Fitting a nanobody to a Leuconostoc DUF3892 protein

How does a binder cover greasy side chains while also satisfying the carboxylates beside them? This site on the DUF3892 domain-containing protein from Leuconostoc poses that problem: its helix and strands mix methionine and isoleucine with aspartate and glutamate, which are costly to take out of water without a polar partner.

Target sequence: MTKYYIYKVHYTDNHDQFDEVEVFRTIDGQKFSIKTTTKIKRDAMIEKMMAGVIFETIHQKFGSTKWYRGKEIIIDDDSYIKTESSVKKSDNLGRLPEY

Starting nanobody: QVQLVESGGGLVQPGGSLRLSCAASGSISRDYVMGWYRQAPGKQRELVAHITVGGSTKYADSVKGRFTISRDNAKNTVYLQMNSLKPEDTAVYYCNEQRVRRLGGGLIRYLGYGSWGQGTQVTVSS

In silico complex, binder last:
Amino acid sequence: MTKYYIYKVHYTDNHDQFDEVEVFRTIDGQKFSIKTTTKIKRDAMIEKMMAGVIFETIHQKFGSTKWYRGKEIIIDDDSYIKTESSVKKSDNLGRLPEY
Amino acid sequence: QVQLVESGGGLVQPGGSLRLSCAASGSISRDYVMGWYRQAPGKQRELVAHITVGGSTKYADSVKGRFTISRDNAKNTVYLQMNSLKPEDTAVYYCNEQRVRRLGGGLIRYLGYGSWGQGTQVTVSS
């Protein structure tokens, strides 16, 4: 099963949608390498999710070299991309570094 | 367990219109998303449009304003109205049933691509 960990996000200027994420790819569904990163545009991410690929957020506390798993990314019925249920019509990937 | 049959393809001049149909039968889930995909020779299959259980639609940038996806739930049929056709729209068009699980709160988990149809050829040529 292919899985990506999102560690950075680029939101559009008005912050209603992201347009790109930067990810680590898993090696065996759980392990990943911080040496191998890639950027995925929003539409490509949606296509991968529709094909069954799992995306989760991953976080690094300030001043730490350790990574902590966040939340799985889900699509609502209006195609907004979120880590939790919300009535707001916008993307929300939680608290991630922005670029 | 779902069978999909596409129809409505053909040869049309630039600027013309076609309407594709995708009839679904078999063990149809309450929770499904239907989509149209296309594949031109030498290219990867790409999403053209999809329509969710709630009726929300999404389109590829290259077809926005020209193509319209719609659904008739009573007939388990999804349509793709293609207007203002261009030669670059030439491709085999495939219908796909997306397997999903509702998680509550309007959230949907996609479980992967389910059934595909055999495809219908659309050729736009003068």
């Amino acid at each position: 099963m292919t899985k990506y960990y999102i560690y950075k996000v680029h939101y559009t200027d008005n912050h209603d949608q992201f347009d790109e994420v930067e990810v680590f790819r898993t090696i065996d569904g759980q392990k990943f390498s911080i040496k191998t990163t890639t950027k995925i545009k929003r539409d490509a991410m949606i296509e991968k999710m529709m094909a069954g690929v799992i995306f989760e957020t991953i976080h690094q506390k300030f001043g730490s070299t350790k990574w902590y798993r966040g939340k799985e990314i889900i699509i609502d019925d209006d195609s907004y991309i979120k880590t939790e249920s919300s009535v707001k019509k916008s993307d929300n990937l939680g608290r991630l570094p922005e670029y | 367990q779902v069978q999909l049959v596409e129809s409505g393809g053909g040869l049309v001049q630039p600027g013309g219109s076609l309407r594709l149909s995708c009839a679904a039968s078999g063990s149809i889930s309450r929770d499904y998303v239907m989509g149209w995909y296309r594949q031109a020779p030498g290219k990867q299959r790409e999403l053209v449009a999809h329509i969710t259980v709630g009726g929300s639609t999404k389109y590829a940038d290259s077809v926005k304003g020209r193509f319209t996806i719609s659904r008739d739930n009573a007939k388990n049929t999804v349509y793709l109205q293609m207007n203002s056709l261009k030669p670059e729209d030439t491709a085999v068009y495939y219908c796909n049933e997306q397997r999903v699980r509702r998680l509550g709160g309007g959230l949907i988990r996609y479980l992967g691509y389910g059934s595909w149809g055999q495809g219908t050829q659309v050729t736009v040529s003068s």

All structures here are computed, and every effect on binding comes from a calculation on the interface, not from an experiment. Numbering runs sequentially along each chain, without an antibody scheme. Replacements are always in the binder, and each variant is made from and compared with the best design so far.

Problem. Binder Val33 has no steady contact, Ile108 makes a backbone hydrogen bond with target Ile75 and rests on target Asp77, and Gly112 grazes target Met50, Ala51 and Gly52. What does Val33→Arg/Ile108→Ala/Gly112→Ile do?

Solution. It is predicted to diminish binding and is dropped. No reliable complex emerges, so the cost of trimming one side chain cannot be separated from that of enlarging two others.

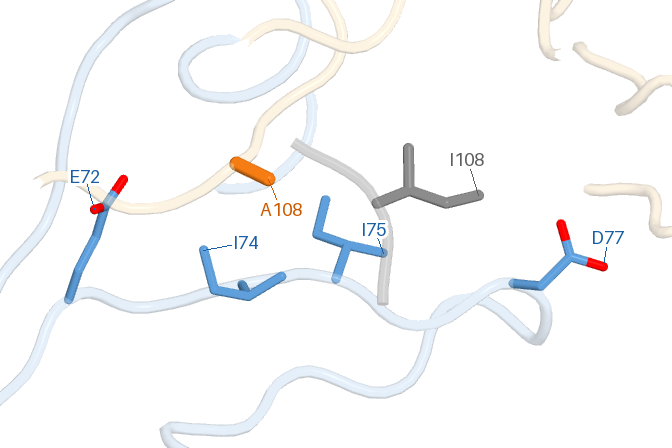
Ile108→Ala is laid onto the earlier pose near target Ile74, Ile75 and Asp77, with the old side chain gray, the new one orange and target residues blue. Only one of the repeated predictions is pictured each time, with dashes for its possible hydrogen bonds; the text follows the consensus of the predictions, so the two can differ.

Problem. In CDR2, Ser56 hydrogen-bonds to target Asp78 and the backbone of target Asp77. In CDR3, Gln98 lies against target Met50 and bonds to its backbone. How does Ser56→Thr/Gln98→Lys fare?

Solution. The variant is more likely to bind, by the model, and both replacements are kept. Thr56 only brushes the two aspartates, while Lys98 stays against the methionine. With hydrogen bonds lost at both positions, the contacts do not explain the gain.

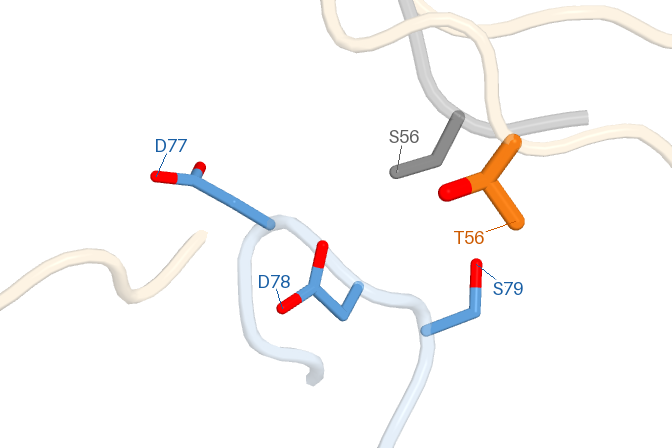
Ser56→Thr is shown beside target Asp77, Asp78 and Ser79.

Problem. In CDR3, Leu107 lies across target Ile74, Asp76 and Ser85, Ile108 meets target Ile75 and Asp77, and Tyr113 covers target Ala51. What follows from Leu107→Arg/Ile108→Ser/Tyr113→Glu?

Solution. Affinity is expected to fall, and the variant is set aside. Its placement on the target is uncertain, but making all three side chains more polar plausibly sacrifices hydrophobic contact.

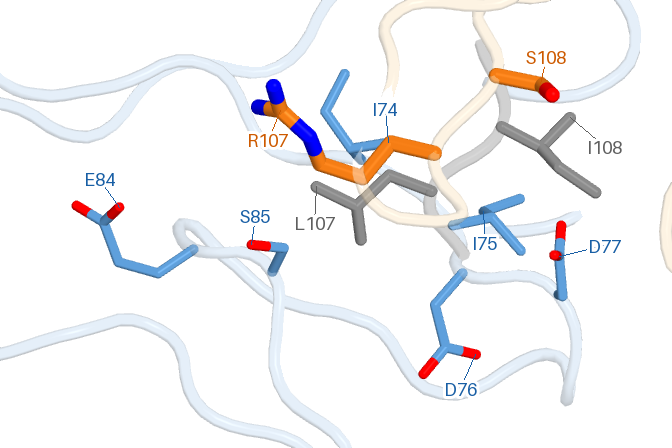
Leu107→Arg/Ile108→Ser appears with target Ile74 through Asp77, Glu84 and Ser85.

Problem. The backbones of CDR3 Gly105 and Gly106 hydrogen-bond to target Ser85 and Asp77, respectively. What happens with Gly105→Leu/Gly106→Ala?

Solution. Predicted binding drops sharply, so the glycines stay. There is no dependable structure to show why. This particular pair may disturb the loop, which need not mean that either position requires glycine.

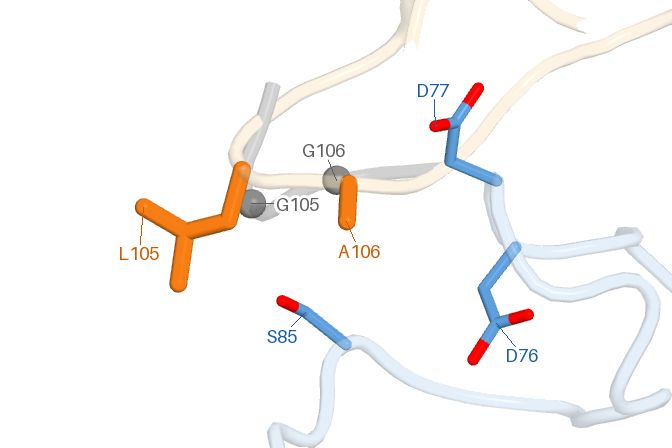
Gly105→Leu/Gly106→Ala is drawn near target Asp76, Asp77 and Ser85.

Problem. Binder Lys98 leans on target Met50. What is the effect of Lys98→Val?

Solution. Expected affinity is about the same, and lysine remains. Valine also meets the methionine, suggesting that this contact needs no charge. New contacts from binder Lys58, Ile108 and Tyr110 to target Ser79, Ile75 and Met49, respectively, bring no net benefit.

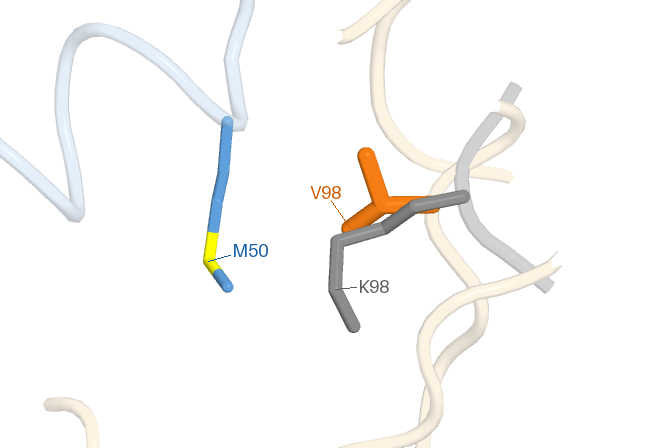
Lys98→Val is shown with target Met50.

Problem. Binder Leu107 touches target Ile74, Asp76 and Ser85. How does Leu107→Arg do alone?

Solution. It is expected to reduce affinity and is not kept. Arginine still reaches target Ile74 and Ser85 but loses target Asp76, forming no salt bridge despite their opposite charges. Leucine's branched hydrocarbon probably fits this surface better.

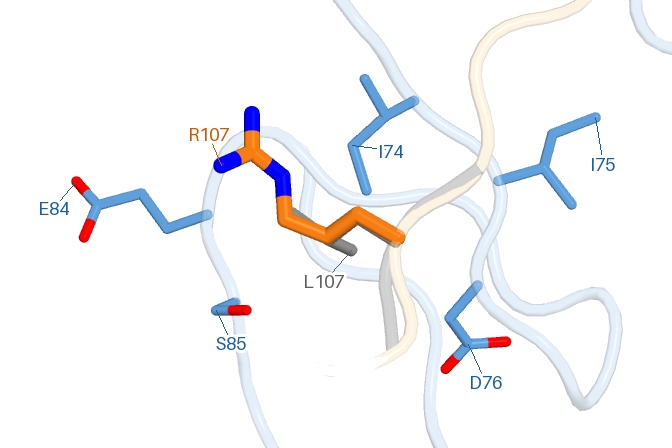
Leu107→Arg appears among target Ile74, Asp76, Glu84 and Ser85.

Problem. In CDR3, Arg102 has no lasting partner, Leu111 skims target Gly52, and Tyr113 sits on target Ala51. What does Arg102→Tyr/Leu111→Ile/Tyr113→Phe bring?

Solution. By the model, the variant is less likely to bind, and it is discarded. Tyr102 grazes target Asp77, Ile111 still skims the glycine, and Phe113 touches target Met50 as well as Ala51. These contacts reveal no clear cause.

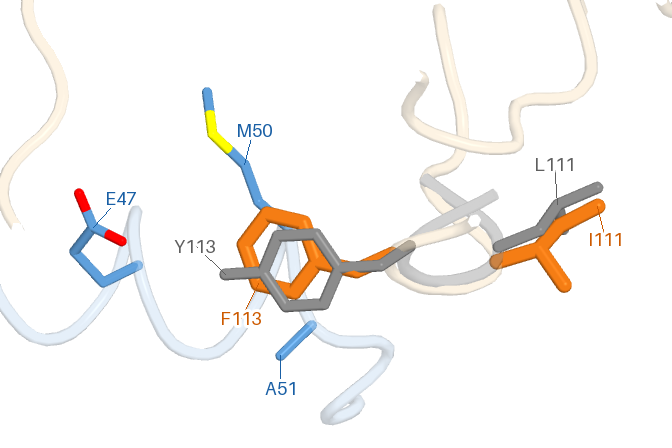
Leu111→Ile/Tyr113→Phe is drawn with target Glu47, Met50 and Ala51.

Problem. Binder Arg102 still lacks a steady contact. What comes of Arg102→Asn?

Solution. Predicted binding is essentially unchanged, and arginine stays. Asparagine finds no partner either, so this side chain seems to matter little in the present design.

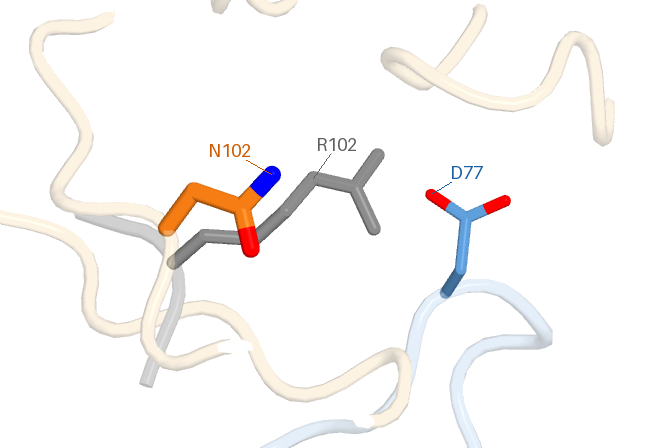
Arg102→Asn is shown near target Asp77.

Problem. CDR2 Lys58 forms a salt bridge with Asp43 on the target helix. How does Lys58→Leu fare?

Solution. It is predicted to boost binding and gives the new best design so far. Leucine settles against target Ile46, and binder framework Leu47 gains contact with target Glu47. Covering a hydrophobic patch is probably worth more here than a salt bridge that must compete with water.

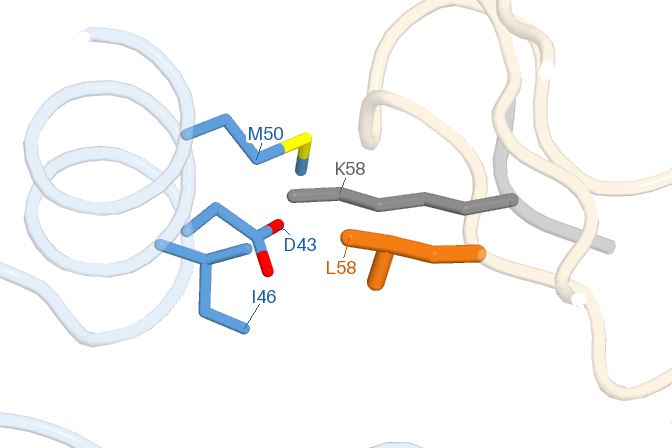
Lys58→Leu appears beside target Asp43, Ile46 and Met50.

Problem. Binder Leu107 spans target Ile74, Asp76 and Ser85, while Ile108 bonds to the backbone of target Ile75 and touches target Asp77. What about Leu107→Phe/Ile108→Asp?

Solution. Expected affinity falls steeply, and neither replacement is adopted. The complex cannot be placed with confidence. A new carboxylate could be repelled by the target's aspartates, though the bulkier ring may also contribute.

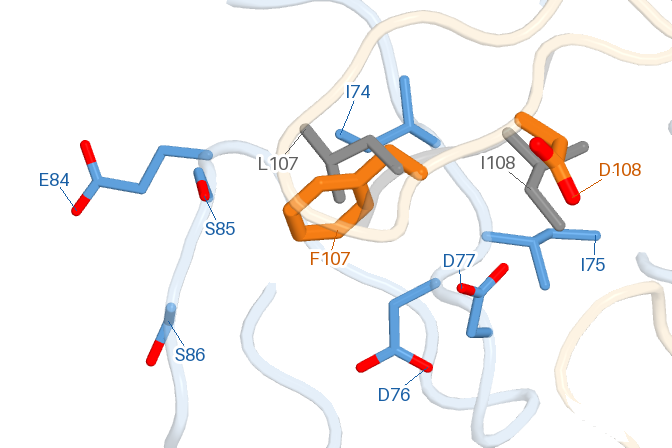
Leu107→Phe/Ile108→Asp is drawn with target Ile74 through Asp77 and Glu84 through Ser86.

Problem. CDR2 Thr52 hydrogen-bonds to the backbone of target Asp77, and the backbones of binder Gly105 and Gly106 bond to target Ser85 and Asp77. What does Thr52→Ser/Gly105→Glu/Gly106→Arg do?

Solution. It is expected to enhance affinity greatly, and all three replacements carry forward. Ser52 preserves its bond, while Glu105 gives up target Ser85 and only brushes target Asp77. Arg106 keeps its backbone bond, lies along target Asp77 and forms a salt bridge with target Asp78.

Binder Ile108 leaves target Asp77, but Val53 now touches that residue and Gly54 pairs with its backbone, while Thr56 bonds to the backbone of target Asp78. A closer fit around this acidic pair likely explains the gain, though no single replacement is isolated.

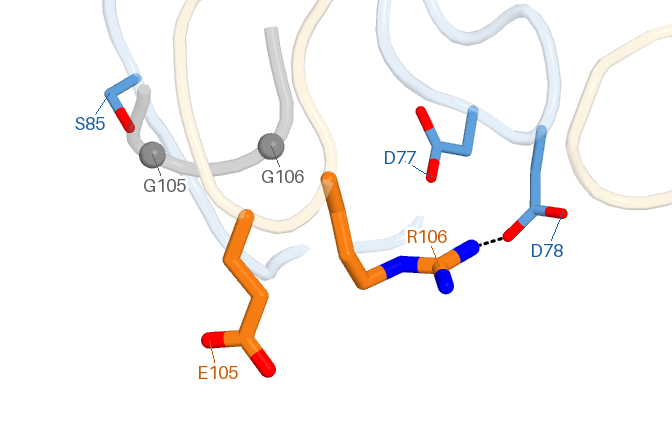
Gly105→Glu/Gly106→Arg is shown with target Asp77, Asp78 and Ser85.

Problem. Binder Ile108 both hydrogen-bonds to and nestles against target Ile75, Tyr110 touches target Met49, Met50 and Ile75, and Tyr113 covers target Ala51. What results from Ile108→Leu/Tyr110→Pro/Tyr113→Gly?

Solution. The variant is far less likely to bind, by the model, and is dropped. No trustworthy pose is found. Removing two aromatic rings probably strips contact from the helix, and proline and glycine may also reshape CDR3.

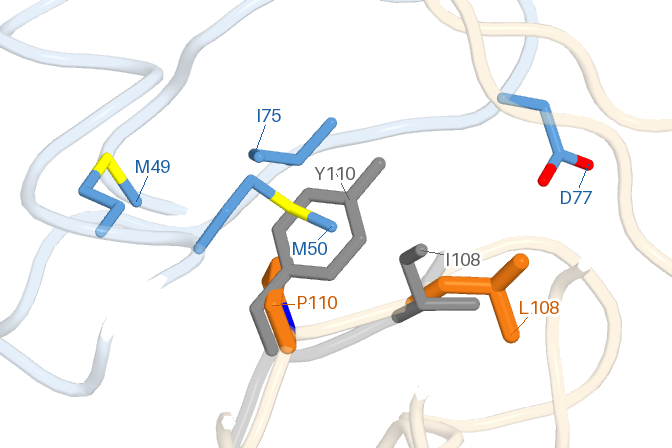
Ile108→Leu/Tyr110→Pro appears near target Met49, Met50, Ile75 and Asp77.

Problem. Binder Thr56 touches target Asp78 and bonds to its backbone, Ile108 holds target Ile75, and Tyr113 meets target Ala51. How does Thr56→Arg/Ile108→Leu/Tyr113→Ile compare?

Solution. A large loss of binding is predicted, so nothing is kept. Arg56 retains the old contacts, bonds to target Gln17 and touches target Tyr80, but comes close to target Arg42. Leu108 keeps only the backbone bond, and Ile113 still meets the alanine. Repulsion between the arginines and looser packing at position 108 may outweigh the additions.

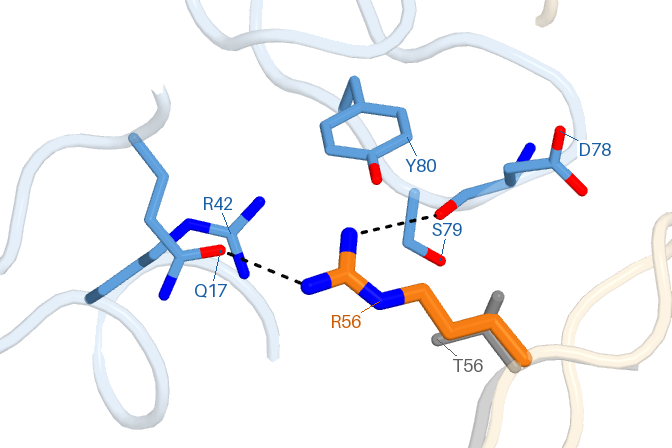
Thr56→Arg is drawn among target Gln17, Arg42, Asp78 and Tyr80.

Problem. Binder Ile108 pairs backbone to backbone with target Ile75 and fits against it. What does Ile108→Pro do?

Solution. It is expected to reduce affinity severely, and isoleucine stays. No reliable complex is obtained. Proline lacks an amide hydrogen and restricts the backbone, so it likely disrupts the pairing with the target strand.

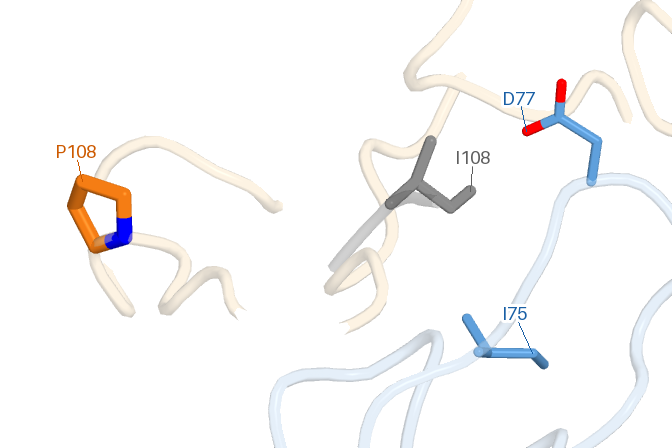
Ile108→Pro is laid onto the earlier pose beside target Ile75 and Asp77.

Problem. Binder Leu58 now rests on target Asp43 and Ile46, and Arg106 engages target Asp77 and Asp78. What happens with Leu58→Lys/Arg106→Gly?

Solution. Modelled binding diminishes greatly, and the variant is rejected. Lys58 scarcely reaches target Asp43, and Gly106 keeps only its backbone bond. Binder Thr56 loses its packing against target Asp78, and framework Lys64 loses a salt bridge to target Asp43, although Glu105 gains a bond to target Ser85. The result supports leucine and arginine together without dividing the credit.

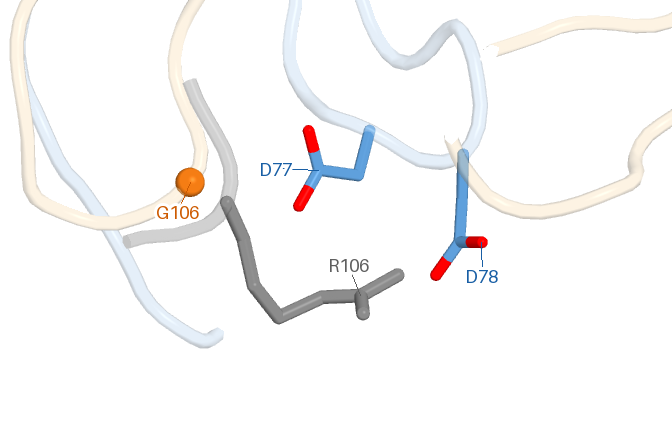
Arg106→Gly is shown beside target Asp77 and Asp78.

Problem. Binder Arg106 engages target Asp77 and Asp78, Gly112 skims target Met50 through Gly52, and Tyr113 covers target Ala51. What follows from Arg106→Gly/Gly112→Thr/Tyr113→Val?

Solution. The model makes binding much less likely, and the best design so far stands. Gly106 retains just its backbone bond, and neither Thr112 nor Val113 holds a contact. Binder Leu103, Ile108 and Tyr110 lose packing against target Ile74, Ile75 and Met49, respectively. Glu105 gains target Ser85 and Ile108 gains target Asp77, but CDR3 appears to loosen overall.

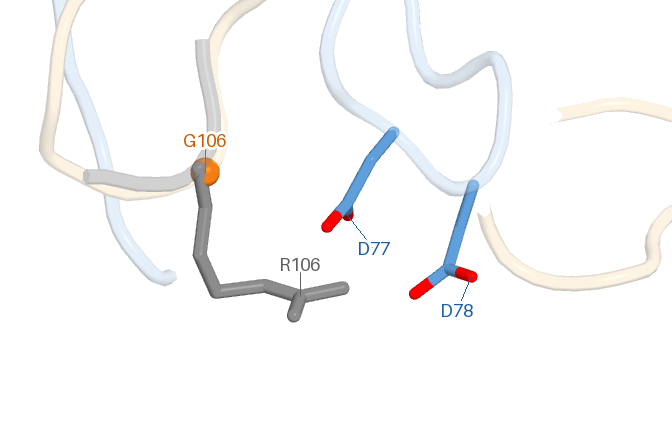
Arg106→Gly in this variant is drawn with target Asp77 and Asp78.

The best design overall carries Thr52→Ser/Ser56→Thr/Lys58→Leu/Gln98→Lys/Gly105→Glu/Gly106→Arg. It is predicted to bind far better than the starting nanobody, and its interface is modelled with confidence.

Final sequence: QVQLVESGGGLVQPGGSLRLSCAASGSISRDYVMGWYRQAPGKQRELVAHISVGGTTLYADSVKGRFTISRDNAKNTVYLQMNSLKPEDTAVYYCNEKRVRRLGERLIRYLGYGSWGQGTQVTVSS

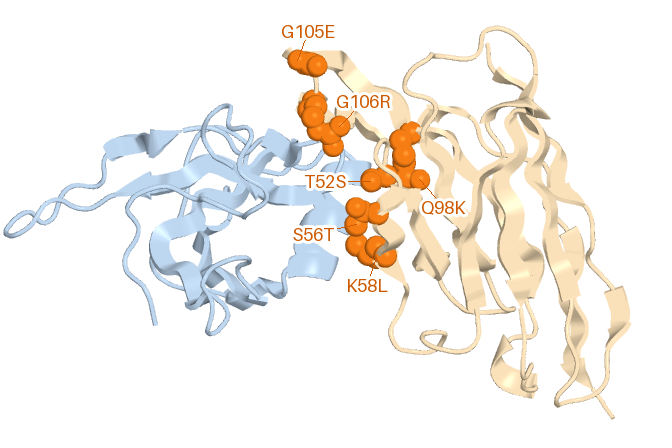
The whole final complex shows the target in pale blue and the binder in pale orange, with side chains that differ from the start as orange spheres.

The predictions favor a binder that pairs with the target strand and covers the hydrophobic surface around it. Binder Ile108 supplies backbone pairing and a branched side chain at target Ile75, Leu103 and Leu107 cover target Ile74, and Tyr110 and Tyr113 set aromatic rings against the helix. Leucine is favored over lysine at binder position 58, beside target Ile46, while either lysine or valine serves at position 98.

For the target's acids, the predictions favor hydrogen bonds from small CDR2 residues at 52, 54 and 56, along with well-placed positive charges. Binder Arg106, Arg109 and Lys64 pair with target Asp78, Glu72 and Asp43, respectively. Binder Arg102 also reaches target Asp77 in the final complex, though it is replaceable in an earlier design.

The predictions argue against proline at binder position 108 and arginine at 107. Less certainly, because these replacements come in groups, they also disfavor a small or acidic residue at 108, arginine at 56, a return to glycine at 106, and loss of the rings at 110 and 113.